How does an antibody hold a surface that mixes hydrophobic side chains with charges of both signs? The RNA-binding protein KhpA, from the Patescibacteria group, poses this problem: its strands and helices offer nonpolar patches to cover, but glutamates and lysines lie close by, and burying a charge without a partner is costly.

The target sequence: MKQVLSYILENILDEGTDFKVEEEEQDGNLAFKIYAPKEQVGKIIGKSGRTINSMKNILKIKAVKENKRVDVQVFEKEA

The starting antibody Fv: VH: EVQLVQSGAEVKKPGASVKVSCKASGYNFTEDDIHWVRQAPGQGLEWMGRINPRKGKTNYAQKFQGRVTMTRDTSISTAYMELSRLRSDDTAVYYCARLTLAYWGQGTLVTVSS VL: QSVLTQPPSVSEAPRQRVTISCSGSSSNTEDDYFHWYQQLPGKAPKLLIYYNVLRFAGVSDRFSGSKSGTSASLAISGLQSEDEADYYCAADDDDSNSRVFGGGTKLTVL

The predicted pose of the binder on its target:
Amino acid sequence: MKQVLSYILENILDEGTDFKVEEEEQDGNLAFKIYAPKEQVGKIIGKSGRTINSMKNILKIKAVKENKRVDVQVFEKEA
Amino acid sequence: EVQLVQSGAEVKKPGASVKVSCKASGYNFTEDDIHWVRQAPGQGLEWMGRINPRKGKTNYAQKFQGRVTMTRDTSISTAYMELSRLRSDDTAVYYCARLTLAYWGQGTLVTVSS
Amino acid sequence: QSVLTQPPSVSEAPRQRVTISCSGSSSNTEDDYFHWYQQLPGKAPKLLIYYNVLRFAGVSDRFSGSKSGTSASLAISGLQSEDEADYYCAADDDDSNSRVFGGGTKLTVL
Repeated sequence: MKQVLSYILENILDEGTDFKVEEEEQDGNLAFKIYAPKEQVGKIIGKSGRTINSMKNILKIKAVKENKRVDVQVFEKEA
Repeated sequence: EVQLVQSGAEVKKPGASVKVSCKASGYNFTEDDIHWVRQAPGQGLEWMGRINPRKGKTNYAQKFQGRVTMTRDTSISTAYMELSRLRSDDTAVYYCARLTLAYWGQGTLVTVSS
Repeated sequence: QSVLTQPPSVSEAPRQRVTISCSGSSSNTEDDYFHWYQQLPGKAPKLLIYYNVLRFAGVSDRFSGSKSGTSASLAISGLQSEDEADYYCAADDDDSNSRVFGGGTKLTVL
């Protein structure tokens, strides 16, 4: 799942963007945390959250096969 | 399980200093900033500043410049906020938080009275 | 400049919809992101909405956020008594890497 997110992010963010994806358990759910530069966060979110919600939906399909619940979250990367 | 656990309540006299601790567990402490926010009784939330745990770099709200010091000890995953020259209007609950202020400590009541 | 204005209180009947506004100052831009927090009596704040529109994990879809220009809104539908709380908006300050909170709005469910 982490590799799928990284592939998507490489295709939507500006070339050479320094981003990170970390996996963390939160209340029995699996959270994938995306850290990106402030100026790139808008591309991850998309208009009205459409882009990040699409990423969630892709991972939820895979997570159902693995009997897991997942979330995708975005944060500003430290400068 | 991600947790931010703060030190206990304190009672201080005007002119003293207070140092509140915030111990993080369940995640890599150096991944995101620790923020400090306070709330006076019956009042709103007031952002005080943040610290980058990896580099120790701080950014303070202008109101607290010169009175606040934020530090951390990465060996014990703990952040600290110290407020000096206390006055009665510093009476508040002090919170630490992480991840765009998504996770909060339980709060530390600091009472400043003569 | 970094002032976020919220109404001091709002009220609405159970099962209805309420909105809470957050007006930025003239120094806020259309690129600013707003976040929303719920604070139940005696509890630490809880993140509800971040980056204008995103619900944080575990937050009911009865909560939604929106932004228009330099102003943001939190909407709560299907009001329940447990929604009685203080609600705060927050925004980042681009120039200083600081964050500012609005004054808070007390929601009463009558």

All structures and binding effects here come from computation, with no experiment behind them. Antibody residues are marked HC (heavy chain) or LC (light chain) and numbered sequentially along each chain; unmarked residues belong to KhpA. Each round makes a substitution in the parent sequence, the best design so far.

Q: What does LC D93G do to CDR-L3?

A: It is predicted to strengthen binding and enters the parent sequence. Neither side chain holds steady contact with KhpA, so the benefit is probably indirect, perhaps from less negative charge or a more flexible loop. HC Arg50 gains a salt bridge to Glu78 and LC Tyr51 a hydrogen bond to Glu76, while LC Asp94 loses its salt bridge to Lys38.

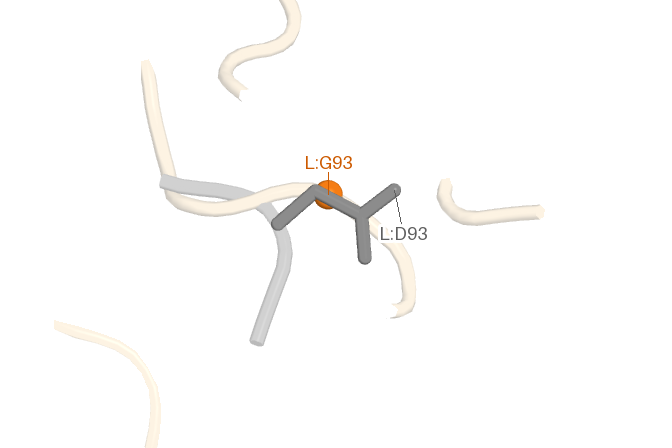
LC D93G, with the old side chain gray and the new orange; target residues, blue in these close-ups, are too distant to appear. Dashes in these pictures mark polar contacts in a single prediction; the description keeps to bonds found in a majority of the models.

Q: How does the framework substitution LC Y50I fare?

A: The variant is a far poorer predicted binder. LC Tyr50 lies against Phe75, and with isoleucine the complex has no reliable modelled arrangement. A shorter, branched side chain may be unable to replace the ring's broad face.

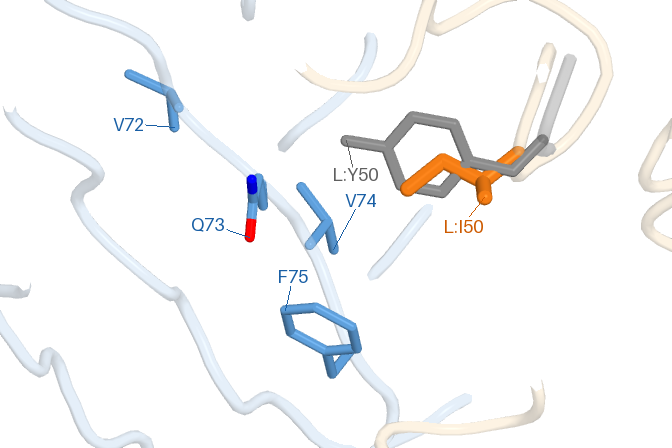
LC Y50I beside target residues Val72, Gln73, Val74 and Phe75.

Q: What follows from the charge reversal LC D94K in CDR-L3?

A: The predicted effect is positive, and the lysine is kept. In the parent sequence this aspartate no longer has a steady partner, and lysine finds none either. Elsewhere, HC Val2 and HC Tyr27 settle against Glu24. Added positive charge may suit the site's many glutamates, though no direct contact shows this.

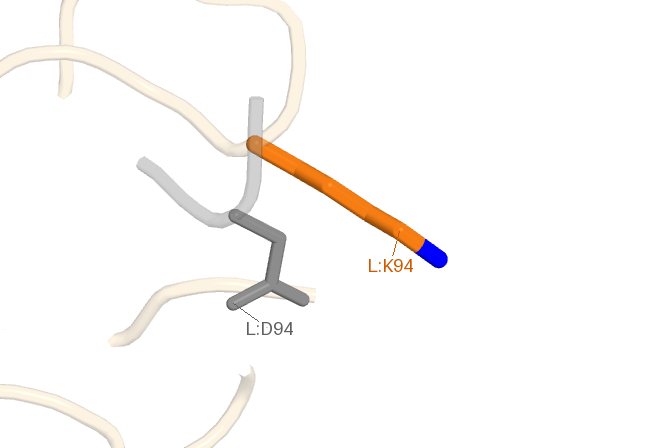
LC D94K, with no target residue near enough to draw.

Q: And LC N97Y, in the same loop?

A: This is expected to be a much weaker binder. Neither residue steadily touches KhpA, but HC Tyr27 leaves Glu24 and HC Glu31 trades its salt bridge with Lys33 for one with Lys20. The bulky ring may disturb the loop and shift these distant contacts.

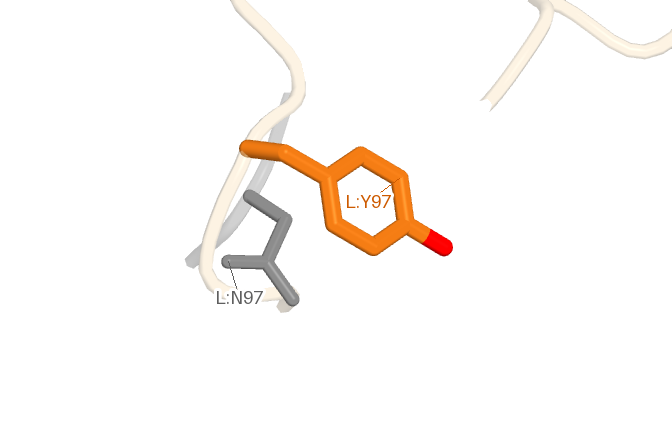
LC N97Y, with no target residue in range.

Q: What comes of HC T100Q in CDR-H3?

A: It gives a better predicted binder and is carried forward. Glutamine preserves threonine's contact with Phe75 and adds a hydrogen bond to the backbone of Glu76, while LC Tyr50 gains contact with Val74. The longer side chain seems able to cover the ring and still reach the strand with its amide.

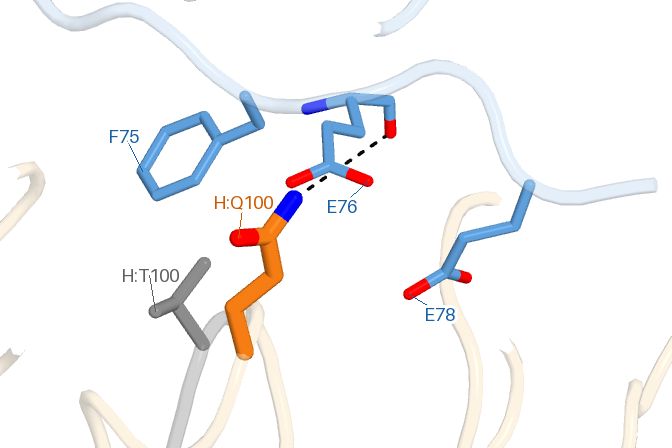
HC T100Q near target residues Phe75, Glu76 and Glu78.

Q: What happens with LC Y33T in CDR-L1?

A: The substitution is predicted to weaken binding. Tyrosine rests against Val41 and hydrogen-bonds to the backbone of Gly42, both in a helix. Threonine does neither, probably because its hydroxyl sits on too short a stalk. The link from LC Tyr51 to the Glu76 side chain also disappears.

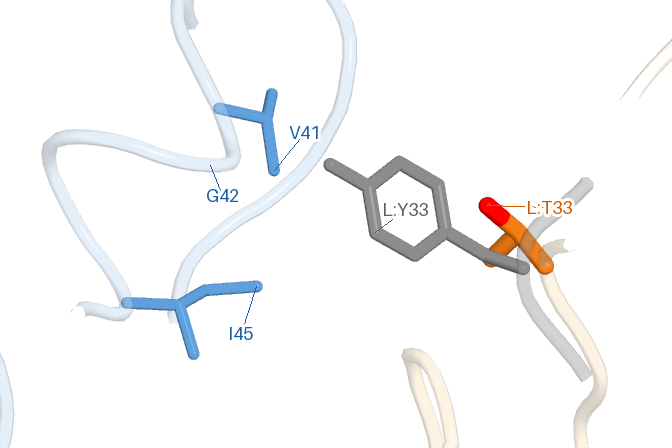
LC Y33T with target residues Val41, Gly42 and Ile45.

Q: How about LC Y33E?

A: The predicted effect is negative. Glutamate also makes no steady contact, and the same LC Tyr51 hydrogen bond goes. Together, the two variants suggest that this helix favors a large nonpolar surface tipped with a hydrogen-bond donor.

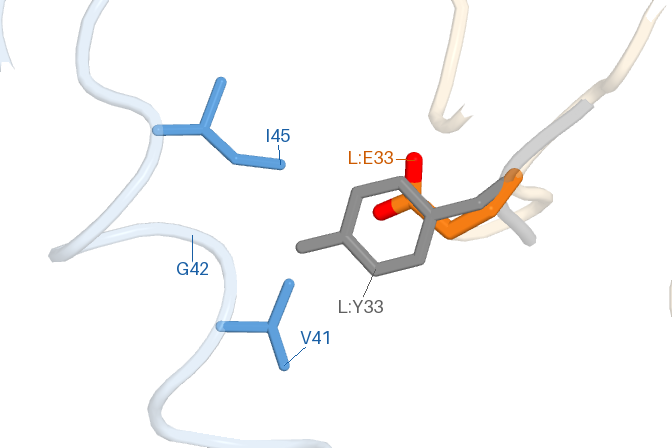
LC Y33E with target residues Val41, Gly42 and Ile45.

Q: What does LC Y50L bring to the framework?

A: It is predicted to weaken binding greatly. LC Tyr50 now covers both Val74 and Phe75, and leucine, like isoleucine, leaves the placement of the antibody uncertain. Hydrophobicity alone appears insufficient; the ring, its hydroxyl or both probably matter.

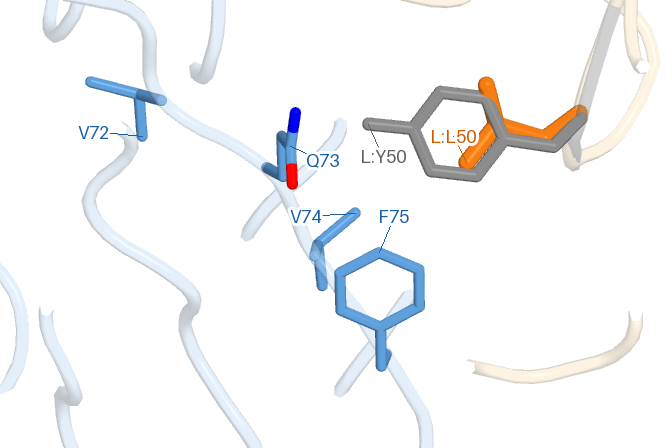
LC Y50L, laid onto the earlier design's pose, beside target residues Val72 to Phe75.

Q: Where does LC V53L, in CDR-L2, lead?

A: Predicted binding is about the same, so valine stays. Both side chains touch Ser48 in a target loop. The extra carbon finds no new partner, which suggests spare room with little to gain from filling it.

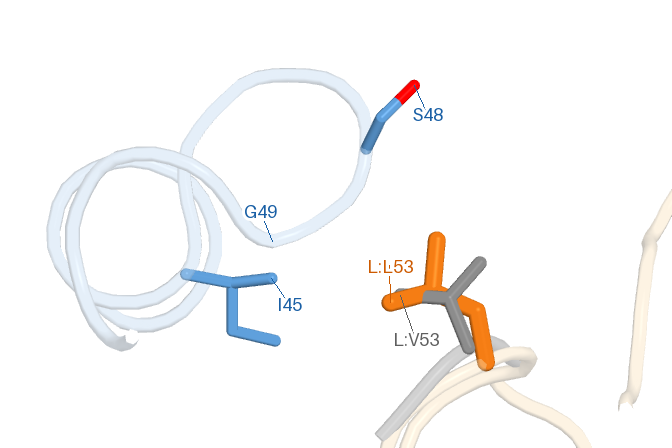
LC V53L near target residues Ile45, Ser48 and Gly49.

Q: What is the effect of HC E31D in CDR-H1?

A: Expected binding hardly changes, and glutamate remains. Both acids form a salt bridge with Lys33 and touch Glu22, despite the like charges of Glu22 and Glu24. Aspartate gives up contact with Tyr35, but its backbone bonds to Lys20, and HC Asp32 picks up a hydrogen bond to Tyr35. These exchanges seem to balance.

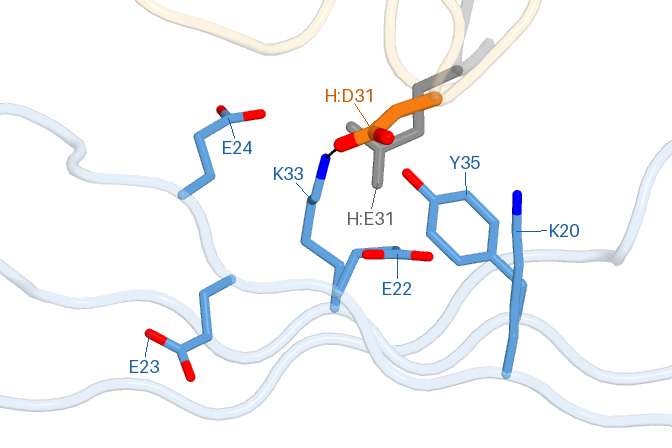
HC E31D among target residues Lys20, Glu22, Glu24, Lys33 and Tyr35.

Q: How does HC D33S, also in CDR-H1, turn out?

A: It yields a poorer predicted binder. HC Asp33 lies against Glu78, like charge notwithstanding, and bonds to it through the backbone. Serine keeps that bond, adds another and removes the repulsion, but loses the close packing. HC Tyr27 and LC Tyr51 also lose contacts, so the local gains may be outweighed by a looser fit.

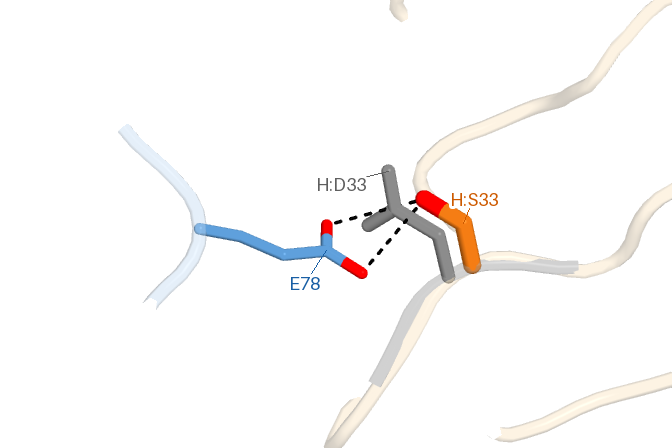
HC D33S beside target residue Glu78.

Q: What about HC Y27K in the same loop?

A: The predicted effect is strongly negative. Tyrosine leans on Glu24, whereas lysine, although opposite in charge to that residue, forms no steady contact. HC Val2 loses Glu24 too, and new polar contacts elsewhere apparently fail to compensate. The ring may help seat this end of the interface.

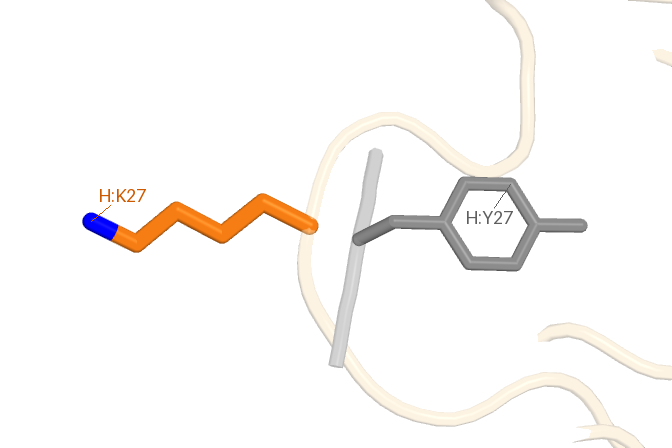
HC Y27K, with the old binder laid onto the new pose and no target residue close enough to show.

Q: What does HC D33Y do?

A: A much weaker binder is expected. Tyrosine touches Glu78, but the backbone hydrogen bond is gone, and HC Val2 and HC Tyr27 both part from Glu24. Serine keeps the bond without the packing and tyrosine the reverse, so aspartate may be the size that allows both.

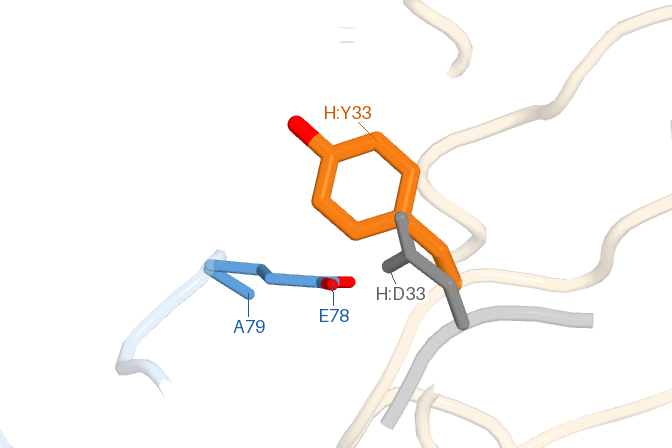
HC D33Y beside target residues Glu78 and Ala79.

Q: How does CDR-L3 respond to LC R99W?

A: The change is predicted to weaken binding sharply. Neither side chain has a steady target partner, yet the antibody shifts on KhpA. HC Val2 and HC Tyr27 leave Glu24, and HC Arg50 comes near the like charge of Lys38. Arginine may support the shape of the binding surface from within.

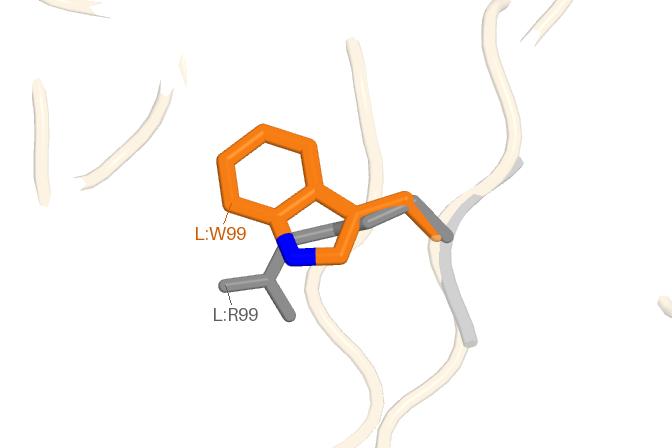
LC R99W, with the old binder laid onto the new pose and no target residue nearby.

Q: What results from HC E31L in CDR-H1?

A: This variant is a poorer predicted binder. Leucine still touches Glu22 and escapes the repulsion from nearby glutamates, but gives up the Lys33 salt bridge and the contact with Tyr35. Since aspartate is tolerated and leucine is not, pairing with Lys33 seems worth the repulsion.

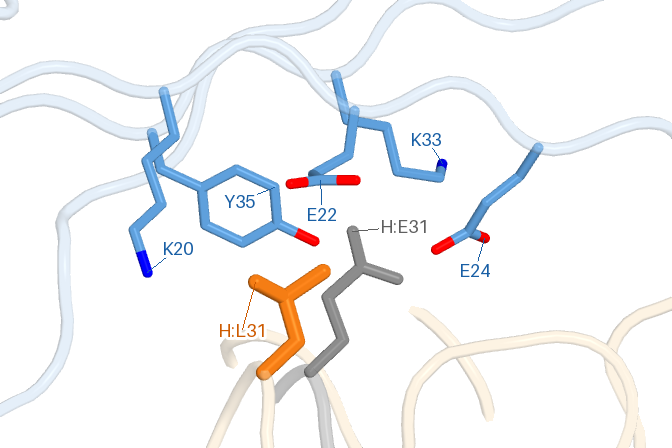
HC E31L among target residues Lys20, Glu22, Glu24, Lys33 and Tyr35.

Q: What comes of LC L54T in CDR-L2?

A: The predicted effect is negative and large. Leucine nestles against Ile45 and Ile52. With threonine the antibody moves, and this position instead hydrogen-bonds to Asn53 and touches Lys56, while HC Val2 and HC Tyr27 come off Glu24. The smaller, polar side chain probably cannot anchor the antibody on the two isoleucines.

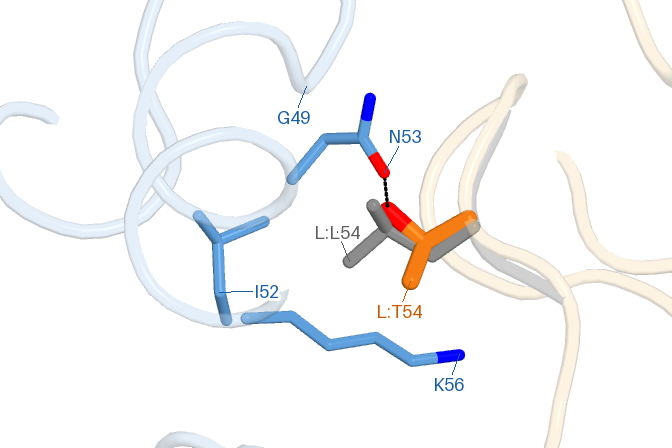
LC L54T, with the old binder laid onto the new pose, near target residues Gly49, Ile52, Asn53 and Lys56.

The best design overall combines LC D93G/D94K with HC T100Q. It is a far better predicted binder than the start, with a confidently modelled interface.

Its sequence: VH: EVQLVQSGAEVKKPGASVKVSCKASGYNFTEDDIHWVRQAPGQGLEWMGRINPRKGKTNYAQKFQGRVTMTRDTSISTAYMELSRLRSDDTAVYYCARLQLAYWGQGTLVTVSS VL: QSVLTQPPSVSEAPRQRVTISCSGSSSNTEDDYFHWYQQLPGKAPKLLIYYNVLRFAGVSDRFSGSKSGTSASLAISGLQSEDEADYYCAADGKDSNSRVFGGGTKLTVL

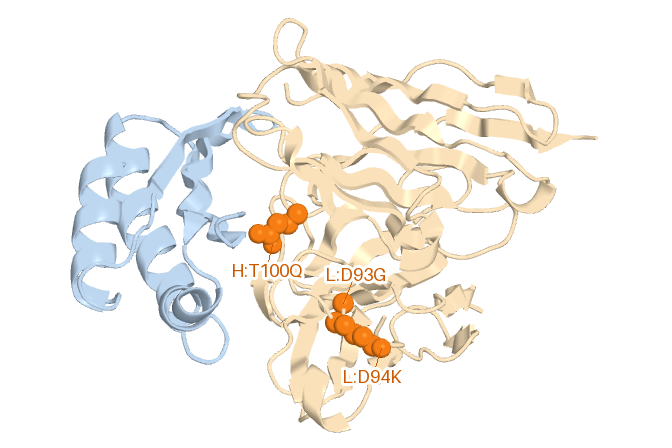
The whole final complex, with KhpA pale blue, the antibody pale orange and the side chains that differ from the start as orange spheres.

The predictions favor broad coverage of KhpA's hydrophobic surface: tyrosine at LC 50 over Val74 and Phe75, tyrosine at LC 33 against Val41 and Gly42, and leucine at LC 54 on Ile45 and Ile52. LC Tyr51 spans helix and strand, though no round tests it. At HC 100, they favor a side chain long enough to touch Phe75 while bonding to the Glu76 backbone.

On the charged surface, they favor tyrosine at HC 27 against Glu24, either acid at HC 31 for Lys33, and aspartate at HC 33 beside Glu78, with HC Arg50 and HC Arg98 supplying salt bridges to Glu78 and Glu24. Replacing the aspartates at LC 93 and LC 94 with glycine and lysine is also favored. The models argue against trading the contacting tyrosines for nonaromatic residues, making LC 54 small and polar, placing large rings at HC 33, LC 97 or LC 99, and removing an acid merely because a like charge sits nearby.